The target is a bacterial partition protein: MIAFESKAVINPTAFKEVLLVGGVESATIRVADKGLVLVLRIAGEDRILGQYRGGPRYFRSLDGAVSLLIQHGIYQLEADVKGWKPKTLTKKGGELLSGISIEP

The starting binder is an antibody Fv: VH: QVQLVQSGAEVKKPGASVKVSCKASGYTFTEYWMEWVRQAPRQGLEWMGEINPKSGETRLNQKFKDRVTMTRDTSTSTVYMELSSLRSEDTAVYYCARFANQEGLDYWGQGTLVTVSS VL: DIVMTQTPLSLSVTPGQPASISCRSSQSLLDILFEHFLYWYLHKPGQPPQLLIYEADVLYSGVPDRFSGSGSGTDFTLKISRVEAEDVGVYYCMQQLQVPITFGGGTKVEIK

A model of the two together, with the target as the first chain:
Amino acid sequence: MIAFESKAVINPTAFKEVLLVGGVESATIRVADKGLVLVLRIAGEDRILGQYRGGPRYFRSLDGAVSLLIQHGIYQLEADVKGWKPKTLTKKGGELLSGISIEP
Amino acid sequence: QVQLVQSGAEVKKPGASVKVSCKASGYTFTEYWMEWVRQAPRQGLEWMGEINPKSGETRLNQKFKDRVTMTRDTSTSTVYMELSSLRSEDTAVYYCARFANQEGLDYWGQGTLVTVSS
Amino acid sequence: DIVMTQTPLSLSVTPGQPASISCRSSQSLLDILFEHFLYWYLHKPGQPPQLLIYEADVLYSGVPDRFSGSGSGTDFTLKISRVEAEDVGVYYCMQQLQVPITFGGGTKVEIK
């Protein structure tokens, strides 16, 4: 779980402008409190993809986050999945399958 | 335990003003925008505007912009909506609702009936 | 402003039978982030509205899984696989792609 400063967030409007000029240098998917967040390297700085009213955009799955990157021509990414509960390790309702641990 | 508790029903005459309060508890008040939505009798839901409790910034529906004021008091975790120059068509139930960025209006107050009668 | 049009205006359903409600927006609700800014609410008499579905197809926590949402762009559907007495009320779709936030006109669901 990684805490974020609000000033590190890039809103979707600014993100669109960065995409138009090919300004995303790298992308990393990370686990946060409410789901996955997308960390983008822009002009040498790390920024968290945000929402229009502020705060991080949370993704419910790696597939959803990856889908966004693919749709914008980004095919190389890193993922830090410590603490993530993937579907194949969980029951309906989000509980871990019996005998599964995601702790280090 | 997120809870939004609104002030009680009001009866007003045309031309008066009304101020409805919405007290929040069970979450960090300044992290979520607060929305105001009303419903007149036999009508649908109508958005009136929103306030950012951290900054005090508001975004108002142009229909009400010159008649509505939204404020907040962070020390009491309370938002206020004041509607002036009341008309009979302002008779409605007024709701506050918390805006969660992805989930939308996830928690609503119980509603405040404002009756405007001559 | 984005206009939200719901059909039908009312629906009378035999208990245990499915129900389907349509919502159409005057412009696409798809964001560049591939999310639909479309929400479904149920407004029961004497209660505030309650959230059922967010982002067009995500079931809100605690909502029974007989509710589902689908659609994209401008056309969206709420389905109830088996209507129960507790599902009676007025259903609203809502968009929040842009302000002003706007709601559909509502669909009243009744048990016959």
């Amino acid at each position: 779980m990684i805490a974020f400063e609000s000033k590190a967030v890039i809103n979707p409007t600014a993100f669109k402008e960065v995409l138009l000029v090919g300004g995303v240098e790298s992308a990393t998917i990370r686990v946060a409190d409410k789901g996955l967040v997308l960390v983008l390297r822009i002009a040498g700085e790390d920024r968290i993809l945000g929402q229009y009213r502020g705060g991080p955009r949370y993704f419910r799955s790696l597939d959803g986050a990856v889908s966004l990157l693919i749709q914008h021509g980004i095919y190389q990414l890193e993922a830090d999945v410590k603490g993530w509960k993937p579907k194949t390790l969980t029951k309906k309702g989000g509980e871990l399958l019996s005998g599964i641990s995601i702790e280090p | 335990q997120v809870q939004l508790v609104q002030s009680g029903a009001e009866v007003k005459k045309p031309g008066a003003s009304v101020k409805v309060s919405c007290k929040a508890s069970g979450y960090t008040f300044t992290e979520y925008w607060m929305e105001w939505v009303r419903q007149a009798p036999r009508q649908g839901l109508e958005w009136m505007g929103e306030i950012n409790p951290k900054s005090g910034e508001t975004r108002l529906n142009q229909k009400f912009k010159d008649r509505v004021t939204m404020t907040r008091d962070t020390s009491t975790s309370t938002v206020y909506m004041e509607l002036s120059s009341l008309r009979s068509e302002d008779t409605a139930v007024y709701y506050c609702a918390r805006f969660a960025n992805q989930e939308g209006l996830d928690y609503w107050g119980q509603g405040t009936l404002v009756t405007v009668s001559s | 402003d984005i206009v939200m049009t719901q059909t039908p205006l009312s629906l009378s359903v035999t208990p245990g039978q499915p129900a389907s409600i349509s919502c159409r927006s005057s412009q696409s609700l798809l964001d560049i982030l591939f999310e639909h800014f479309l929400y479904w609410y149920l407004h029961k008499p004497g209660q505030p509205p309650q959230l059922l579905i967010y982002e067009a197809d995500v079931l809100y926590s605690g909502v029974p899984d007989r509710f589902s949402g689908s659609g994209s762009g401008t056309d969206f559907t709420l389905k109830i696989s088996r209507v129960e007495a507790e599902d009676v009320g007025v259903y609203y779709c809502m968009q929040q792609l842009q302000v002003p936030i706007t709601f559909g006109g509502g669909t009243k669901v009744e048990i016959k």

The site has two parts. A stretch of strand and loop from Leu49 to Arg60 presents Gln51, Tyr52, Arg53, Arg57 and Tyr58, while helices supply Pro12, Phe15, Lys16, Leu19, Leu68, Gln71 and His72. Binder residues are marked VH or VL and numbered sequentially along each chain; unmarked residues are the target's. All structures and outcomes here come from computation, not experiment.

## Mutant 1

VH Asn101 rests against Gln51 and hydrogen-bonds to the Gly54 backbone, while VL Glu35 forms a salt bridge with Arg57. Can we order VH N101Q/VL E35Q without worrying about losing binding?

Result: Yes, predicted binding holds steady, and we keep the starting design. VL Gln35 hydrogen-bonds to Arg57, and VH Gln101 to Gln51 and the Tyr58 backbone. Neighbouring VH Gln102 loses its packing against those last two residues, so gains and losses may cancel.

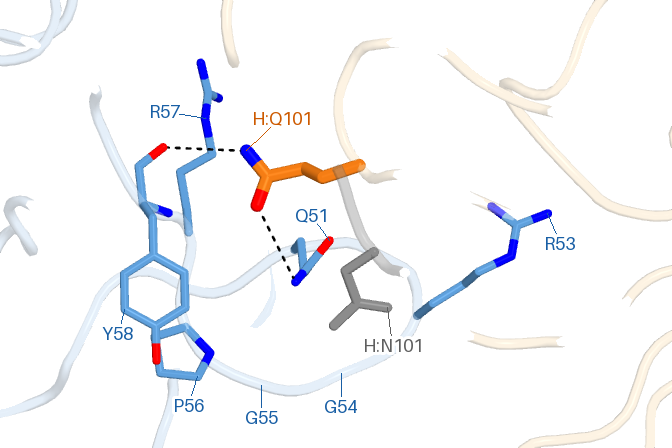
VH N101Q near Gln51, Arg57 and Tyr58, with the old side chain gray, the new one orange and target residues blue. The close-ups each come from a single predicted structure, whose polar contacts are dashed; the text goes by what most predictions agree on, which may be fewer bonds.

## Mutant 2

VL Gln96, in CDR-L3, hydrogen-bonds to Arg53. What happens to binding if we go with VL Q96A?

Result: Predicted binding is roughly unchanged, and the substitution is not kept. Alanine hardly reaches Arg53. The bond seems dispensable, perhaps because several VH residues also hold that arginine.

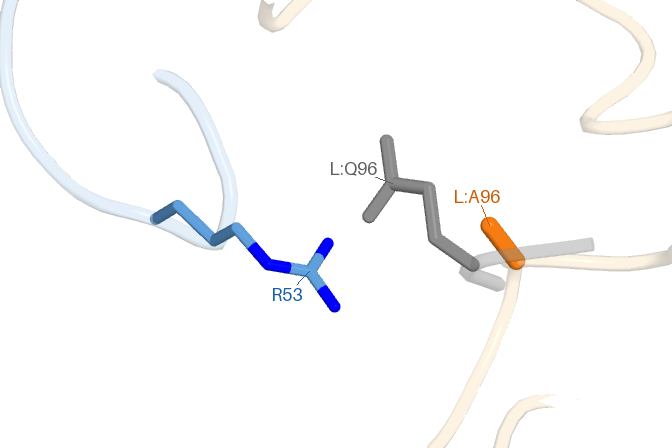
VL Q96A beside Arg53.

## Mutant 3

VL Glu35 pairs with Arg57, whereas VL Asp57, in CDR-L2, has no lasting target contact. Would VL E35R/D57I be a stronger or a weaker candidate?

Result: Far weaker, the prediction suggests. No reliable bound arrangement emerges. Placing an arginine opposite Arg57 probably turns attraction into repulsion, though the second substitution may contribute.

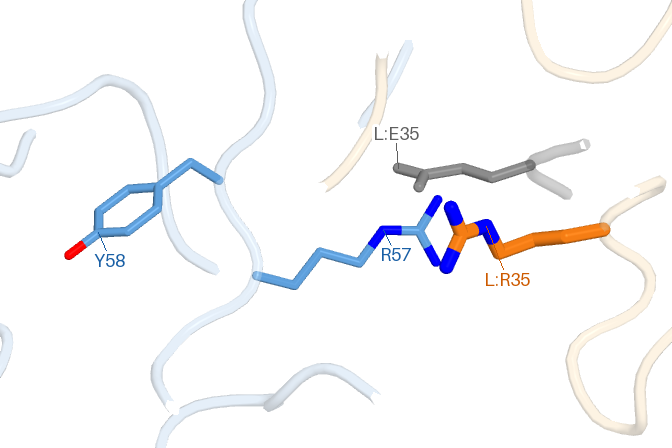
VL E35R near Arg57 and Tyr58.

## Mutant 4

VH Gln102, in CDR-H3, lies against Gln51 and Tyr58 and bonds to the latter's backbone. VL Phe34, in CDR-L1, touches Gln71. Does VH Q102Y/VL F34T hold the target more tightly?

Result: Seemingly not; its modelled grip loosens, and its placement is uncertain. Tyrosine may be too bulky where glutamine approaches the backbone, but this pair alone cannot assign blame.

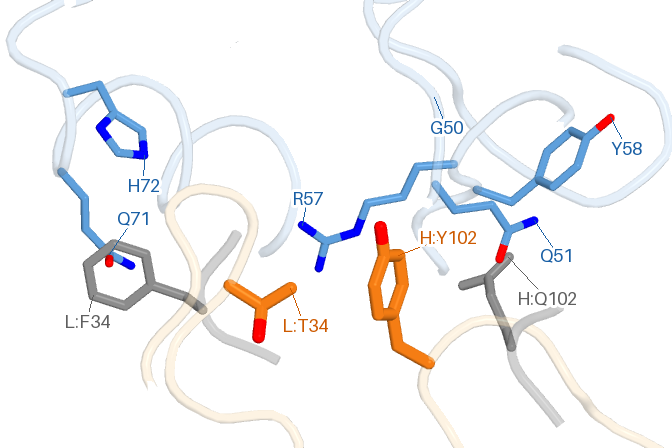
VH Q102Y/VL F34T with Gln51, Tyr58 and Gln71.

## Mutant 5

VH Glu50, in CDR-H2, makes a salt bridge with Arg53, and VL Phe37 leans on Tyr52. Is binding diminished in VH E50Y/VL F37K?

Result: Yes, predicted binding is diminished, with no dependable structure to inspect. The pair removes a countercharge for Arg53 and trades an aromatic contact for a positive charge near a basic stretch. Either could hurt.

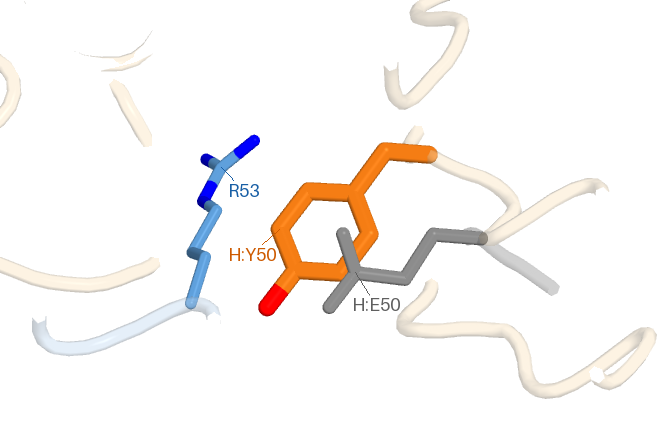
VH E50Y beside Arg53.

## Mutant 6

Return to VL Phe34 and its contact with Gln71. Can you determine whether binding rises after VL F34T alone?

Result: Yes, predicted binding rises, and this becomes the best design so far. Threonine touches both Leu68 and Gln71, while VL Ile32 gains Leu19 and VL Leu33 gives up Leu68. The smaller side chain may let the loop settle against the helices. This also points to VH Q102Y as the liability in mutant 4.

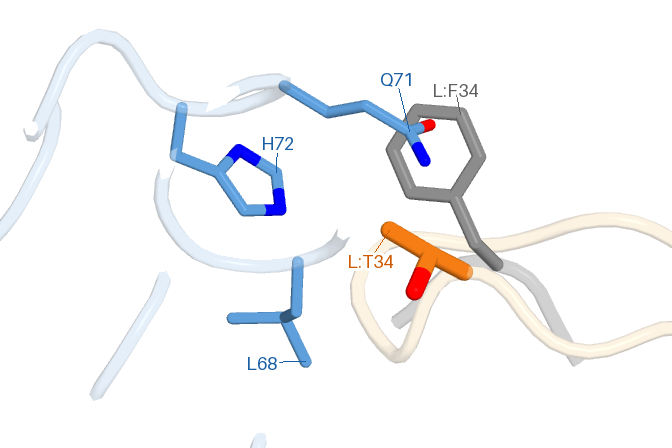
VL F34T with Leu68, Gln71 and His72.

## Mutant 7

VH Glu50 pairs with Arg53, VH Arg59 puts a like charge near it, and VH Gln102 now hydrogen-bonds to both Gln51 and the Tyr58 backbone. Can we order VH E50Q/R59Y/Q102I without risking binding?

Result: No, binding is expected to drop sharply, and the complex cannot be modelled with confidence. Any relief from removing VH Arg59 is probably outweighed by losing the acid and the glutamine's polar side chain.

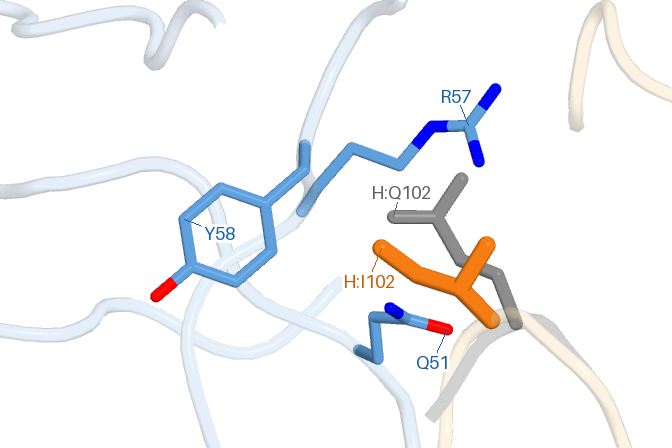
VH Q102I, laid onto the earlier design's pose, near Gln51, Arg57 and Tyr58.

## Mutant 8

VH Asn101 touches Gln51, VL Ile32 sits against Phe15, Lys16, Leu19 and His72, and VL Glu35 pairs with Arg57. What happens with VH N101G/VL I32F/VL E35Q?

Result: Predicted binding gets weaker. Glycine only grazes Gln51, and VL Gln35 hydrogen-bonds to Arg57. VL Phe32 gains Pro12 but loses Leu19 and a backbone hydrogen bond to His72. Elsewhere, VH Trp33 stops packing against Arg53. These losses, perhaps with a floppier CDR-H3, may explain the decline.

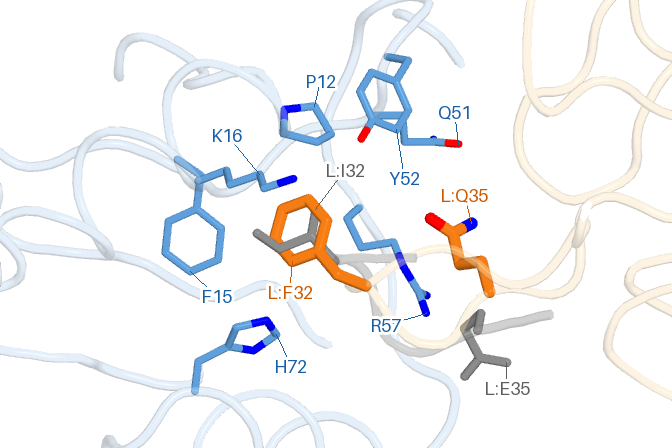
VL I32F/E35Q with Pro12, Phe15, Lys16, Arg57 and His72.

## Mutant 9

Consider VH Glu50 by itself, with its salt bridge to Arg53. Would VH E50R be a stronger or a weaker candidate?

Result: Much weaker, by prediction, with no trustworthy placement on the target. This time the cost belongs to one substitution. The likely cause is that Arg53 meets a positive charge where it had a negative partner.

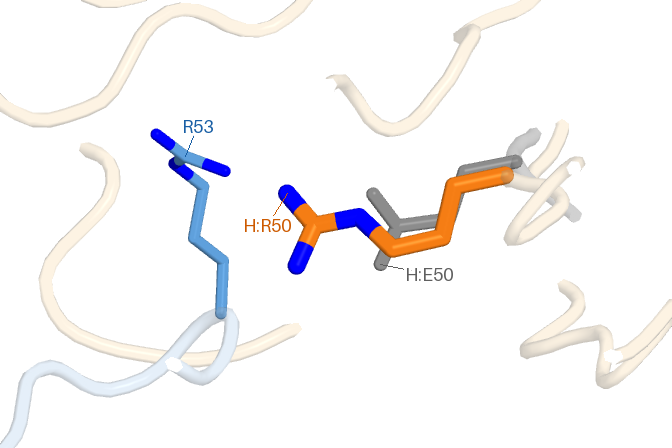
VH E50R beside Arg53.

## Mutant 10

VL Glu35 still pairs with Arg57, and VL Val99, in CDR-L3, just brushes Arg53. Does VL E35Q/V99L hold on more tightly?

Result: Seemingly yes; predicted binding improves, and both substitutions join VL F34T in the best design so far. Glutamine keeps a hydrogen bond and packing with Arg57, which loses a salt bridge to VL Glu55 but gains a bond to the VL Leu33 backbone. VL Leu99 remains at the fringe of Arg53. A neutral polar partner apparently suffices for Arg57, though neither substitution can take sole credit.

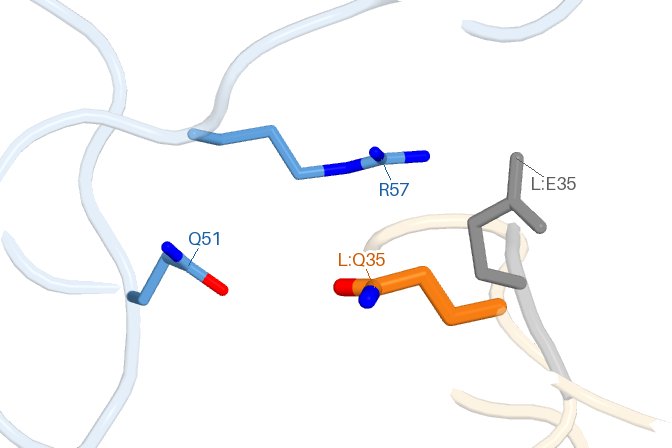
VL E35Q with Gln51 and Arg57.

## Mutant 11

VH Asn101 contacts Gln51 and the Gly54 backbone, VL Ile32 meets Pro12, Lys16 and His72, and VL Ile101 scarcely reaches Arg53. Is binding diminished in VH N101Q/VL I32F/VL I101F?

Result: Yes, predicted binding is greatly diminished. VH Gln101 bonds to Gln51, VL Phe32 reaches Phe15 and Leu19, and VL Phe101 presses against Arg53. However, hydrogen bonds from VL Asp31 to Tyr52, VL Leu33 to Arg57 and VL Gln96 to Arg53 disappear. The added bulk may push polar partners out of alignment.

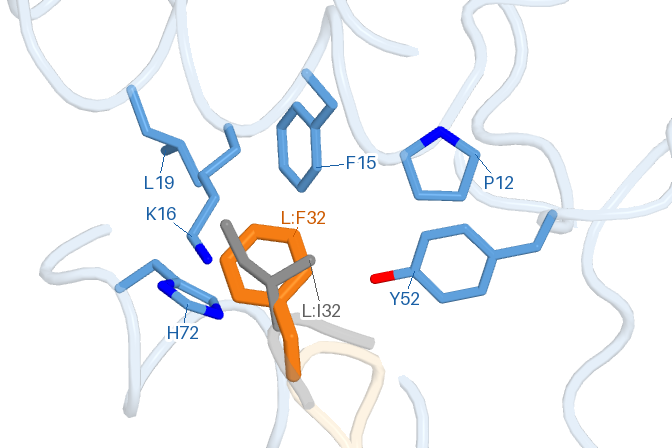
VL I32F near Phe15, Lys16, Leu19 and His72.

## Mutant 12

Start again from VH Asn101 at Gln51 and Gly54, and VL Ile32 against the helices. Can you determine whether binding rises after just VH N101Q/VL I32F?

Result: No, predicted binding falls. The new residues make the same contacts as in mutant 11, and VL Thr34 leaves Leu68. Losing that contact and the bond to Gly54 may matter. The drop is smaller than in mutant 11, suggesting that VL I101F adds its own cost.

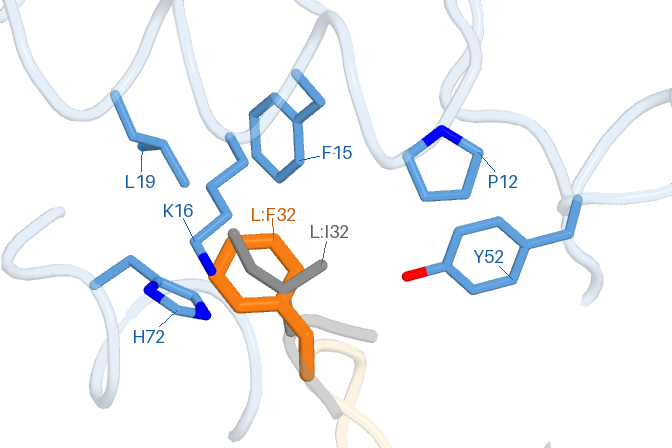
VL I32F with Pro12, Phe15, Leu19 and His72.

## Mutant 13

VH Asn101 and VL Ile32 begin with those same contacts, and VL Thr34 rests on Leu68. Can we safely order VH N101Q/VL I32W/VL T34F?

Result: No, binding is expected to drop steeply. Tryptophan spreads across the helices and bonds to Tyr52, VL Phe34 meets Gln71 and His72, and VH Gln101 merely touches Gln51. Meanwhile, Tyr52 loses its contacts with VL Asp31 and VL Phe37, and VL Leu33 leaves Leu49. The large rings may distort CDR-L1.

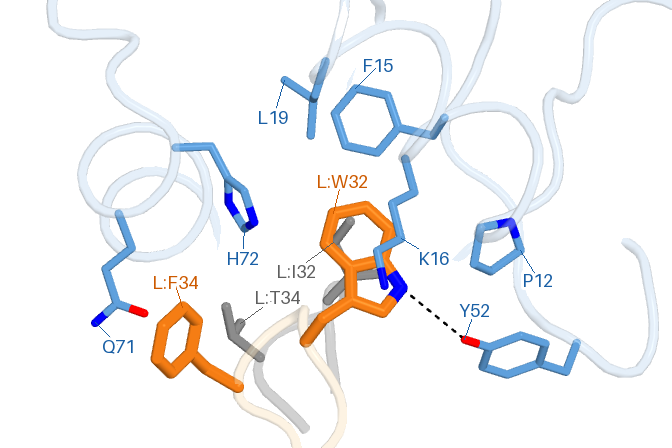
VL I32W/T34F with Phe15, Leu19, Tyr52, Gln71 and His72.

## Mutant 14

VL Leu33 nestles among Pro12, Leu49, Gln51 and Tyr52. VL Phe37 also touches Tyr52, and VH Asn101 meets Gln51 and Gly54. What happens if we choose VH N101G/VL L33V/VL F37R?

Result: Computed binding gets far weaker, and no convincing complex appears. Shortening the leucine and replacing the ring probably strips away hydrophobic packing, while arginine adds positive charge near a basic surface. The individual effects remain unresolved.

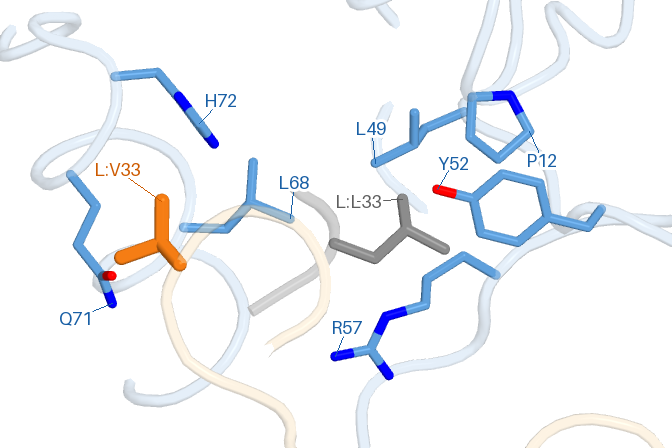
VL L33V, laid onto the earlier design's pose, near Pro12, Leu49, Tyr52 and Leu68.

## Mutant 15

VH Phe99, in CDR-H3, lies against Arg53. VL Ile32 touches Pro12, Lys16 and His72, and VL Thr34 touches Leu68. Would VH F99W/VL I32F/VL T34F be a stronger or a weaker candidate?

Result: Stronger, the prediction suggests. It becomes the best design so far, undoing VL F34T. VH Trp99 stays against Arg53, VL Phe32 adds Leu19 while keeping its backbone bond to His72, and VL Phe34 returns to Gln71. VH Asn101 shifts its hydrogen bond from the Gly54 backbone to that of Pro56.

Tryptophan's broader ring may suit arginine's flat, charged group, but no mutant isolates it. The earlier mutants containing VL Phe32 all replace VH Asn101 as well, so that ring's value may depend on its company.

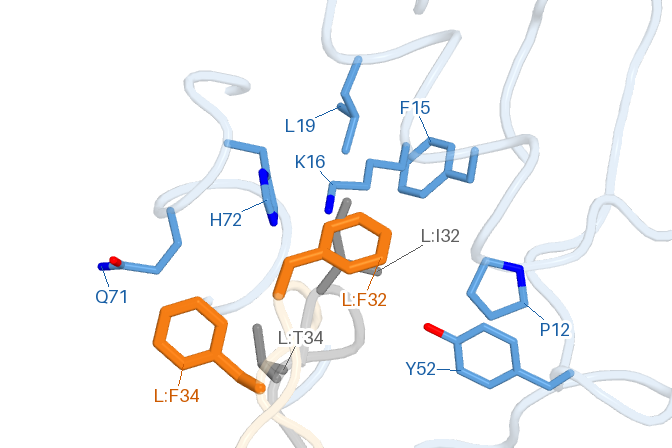
VL I32F/T34F with Pro12, Lys16, Leu19, Gln71 and His72.

## Mutant 16

VH Glu31, in CDR-H1, makes no persistent target contact, and VL Ile101 only skims Arg53. Does VH E31K/VL I101F hold on more tightly?

Result: Seemingly not; its predicted grip loosens. VH Lys31 also lacks a steady contact, VL Phe101 lies against Arg53, and VH Gln102 gains a bond to Gln51. These contacts do not explain the loss, although mutant 11 also casts doubt on VL I101F.

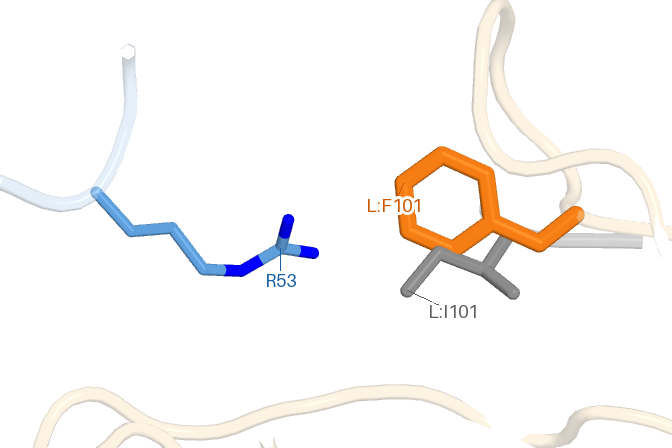
VL I101F beside Arg53.

## What the target wants

The best design overall is mutant 15, which carries VH F99W and VL I32F/E35Q/V99L and is predicted to bind far better than the start: VH: QVQLVQSGAEVKKPGASVKVSCKASGYTFTEYWMEWVRQAPRQGLEWMGEINPKSGETRLNQKFKDRVTMTRDTSTSTVYMELSSLRSEDTAVYYCARWANQEGLDYWGQGTLVTVSS VL: DIVMTQTPLSLSVTPGQPASISCRSSQSLLDFLFQHFLYWYLHKPGQPPQLLIYEADVLYSGVPDRFSGSGSGTDFTLKISRVEAEDVGVYYCMQQLQLPITFGGGTKVEIK

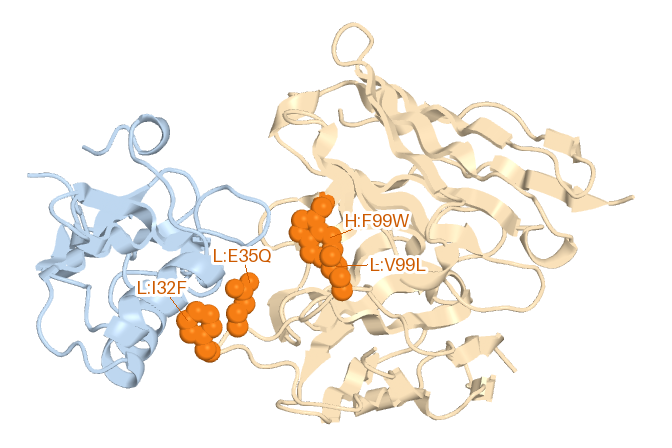
The final complex, with the target pale blue, the binder pale orange and side chains that differ from the start as orange spheres.

The predictions favor surrounding Arg53 with acids and aromatic rings, here VH Glu35, VH Glu50, VH Trp33 and VH Trp99. Its bond to VL Gln96 appears optional. Arg57 accepts a neutral glutamine at VL position 35, while the amides of VH Asn101 and VH Gln102 suit the nearby target backbone.

In CDR-L1, they favor hydrophobic side chains: VL Phe32 and VL Leu33 against the helices, and VL Phe37 against Tyr52. VL position 34 can take threonine or phenylalanine, depending on the other substitutions.

They argue most clearly against arginine at VH position 50. With less certainty, because the substitutions come in groups, they also discourage positive charge at VL positions 35 and 37, tyrosine or isoleucine at VH position 102, tryptophan at VL position 32 and phenylalanine at VL position 101.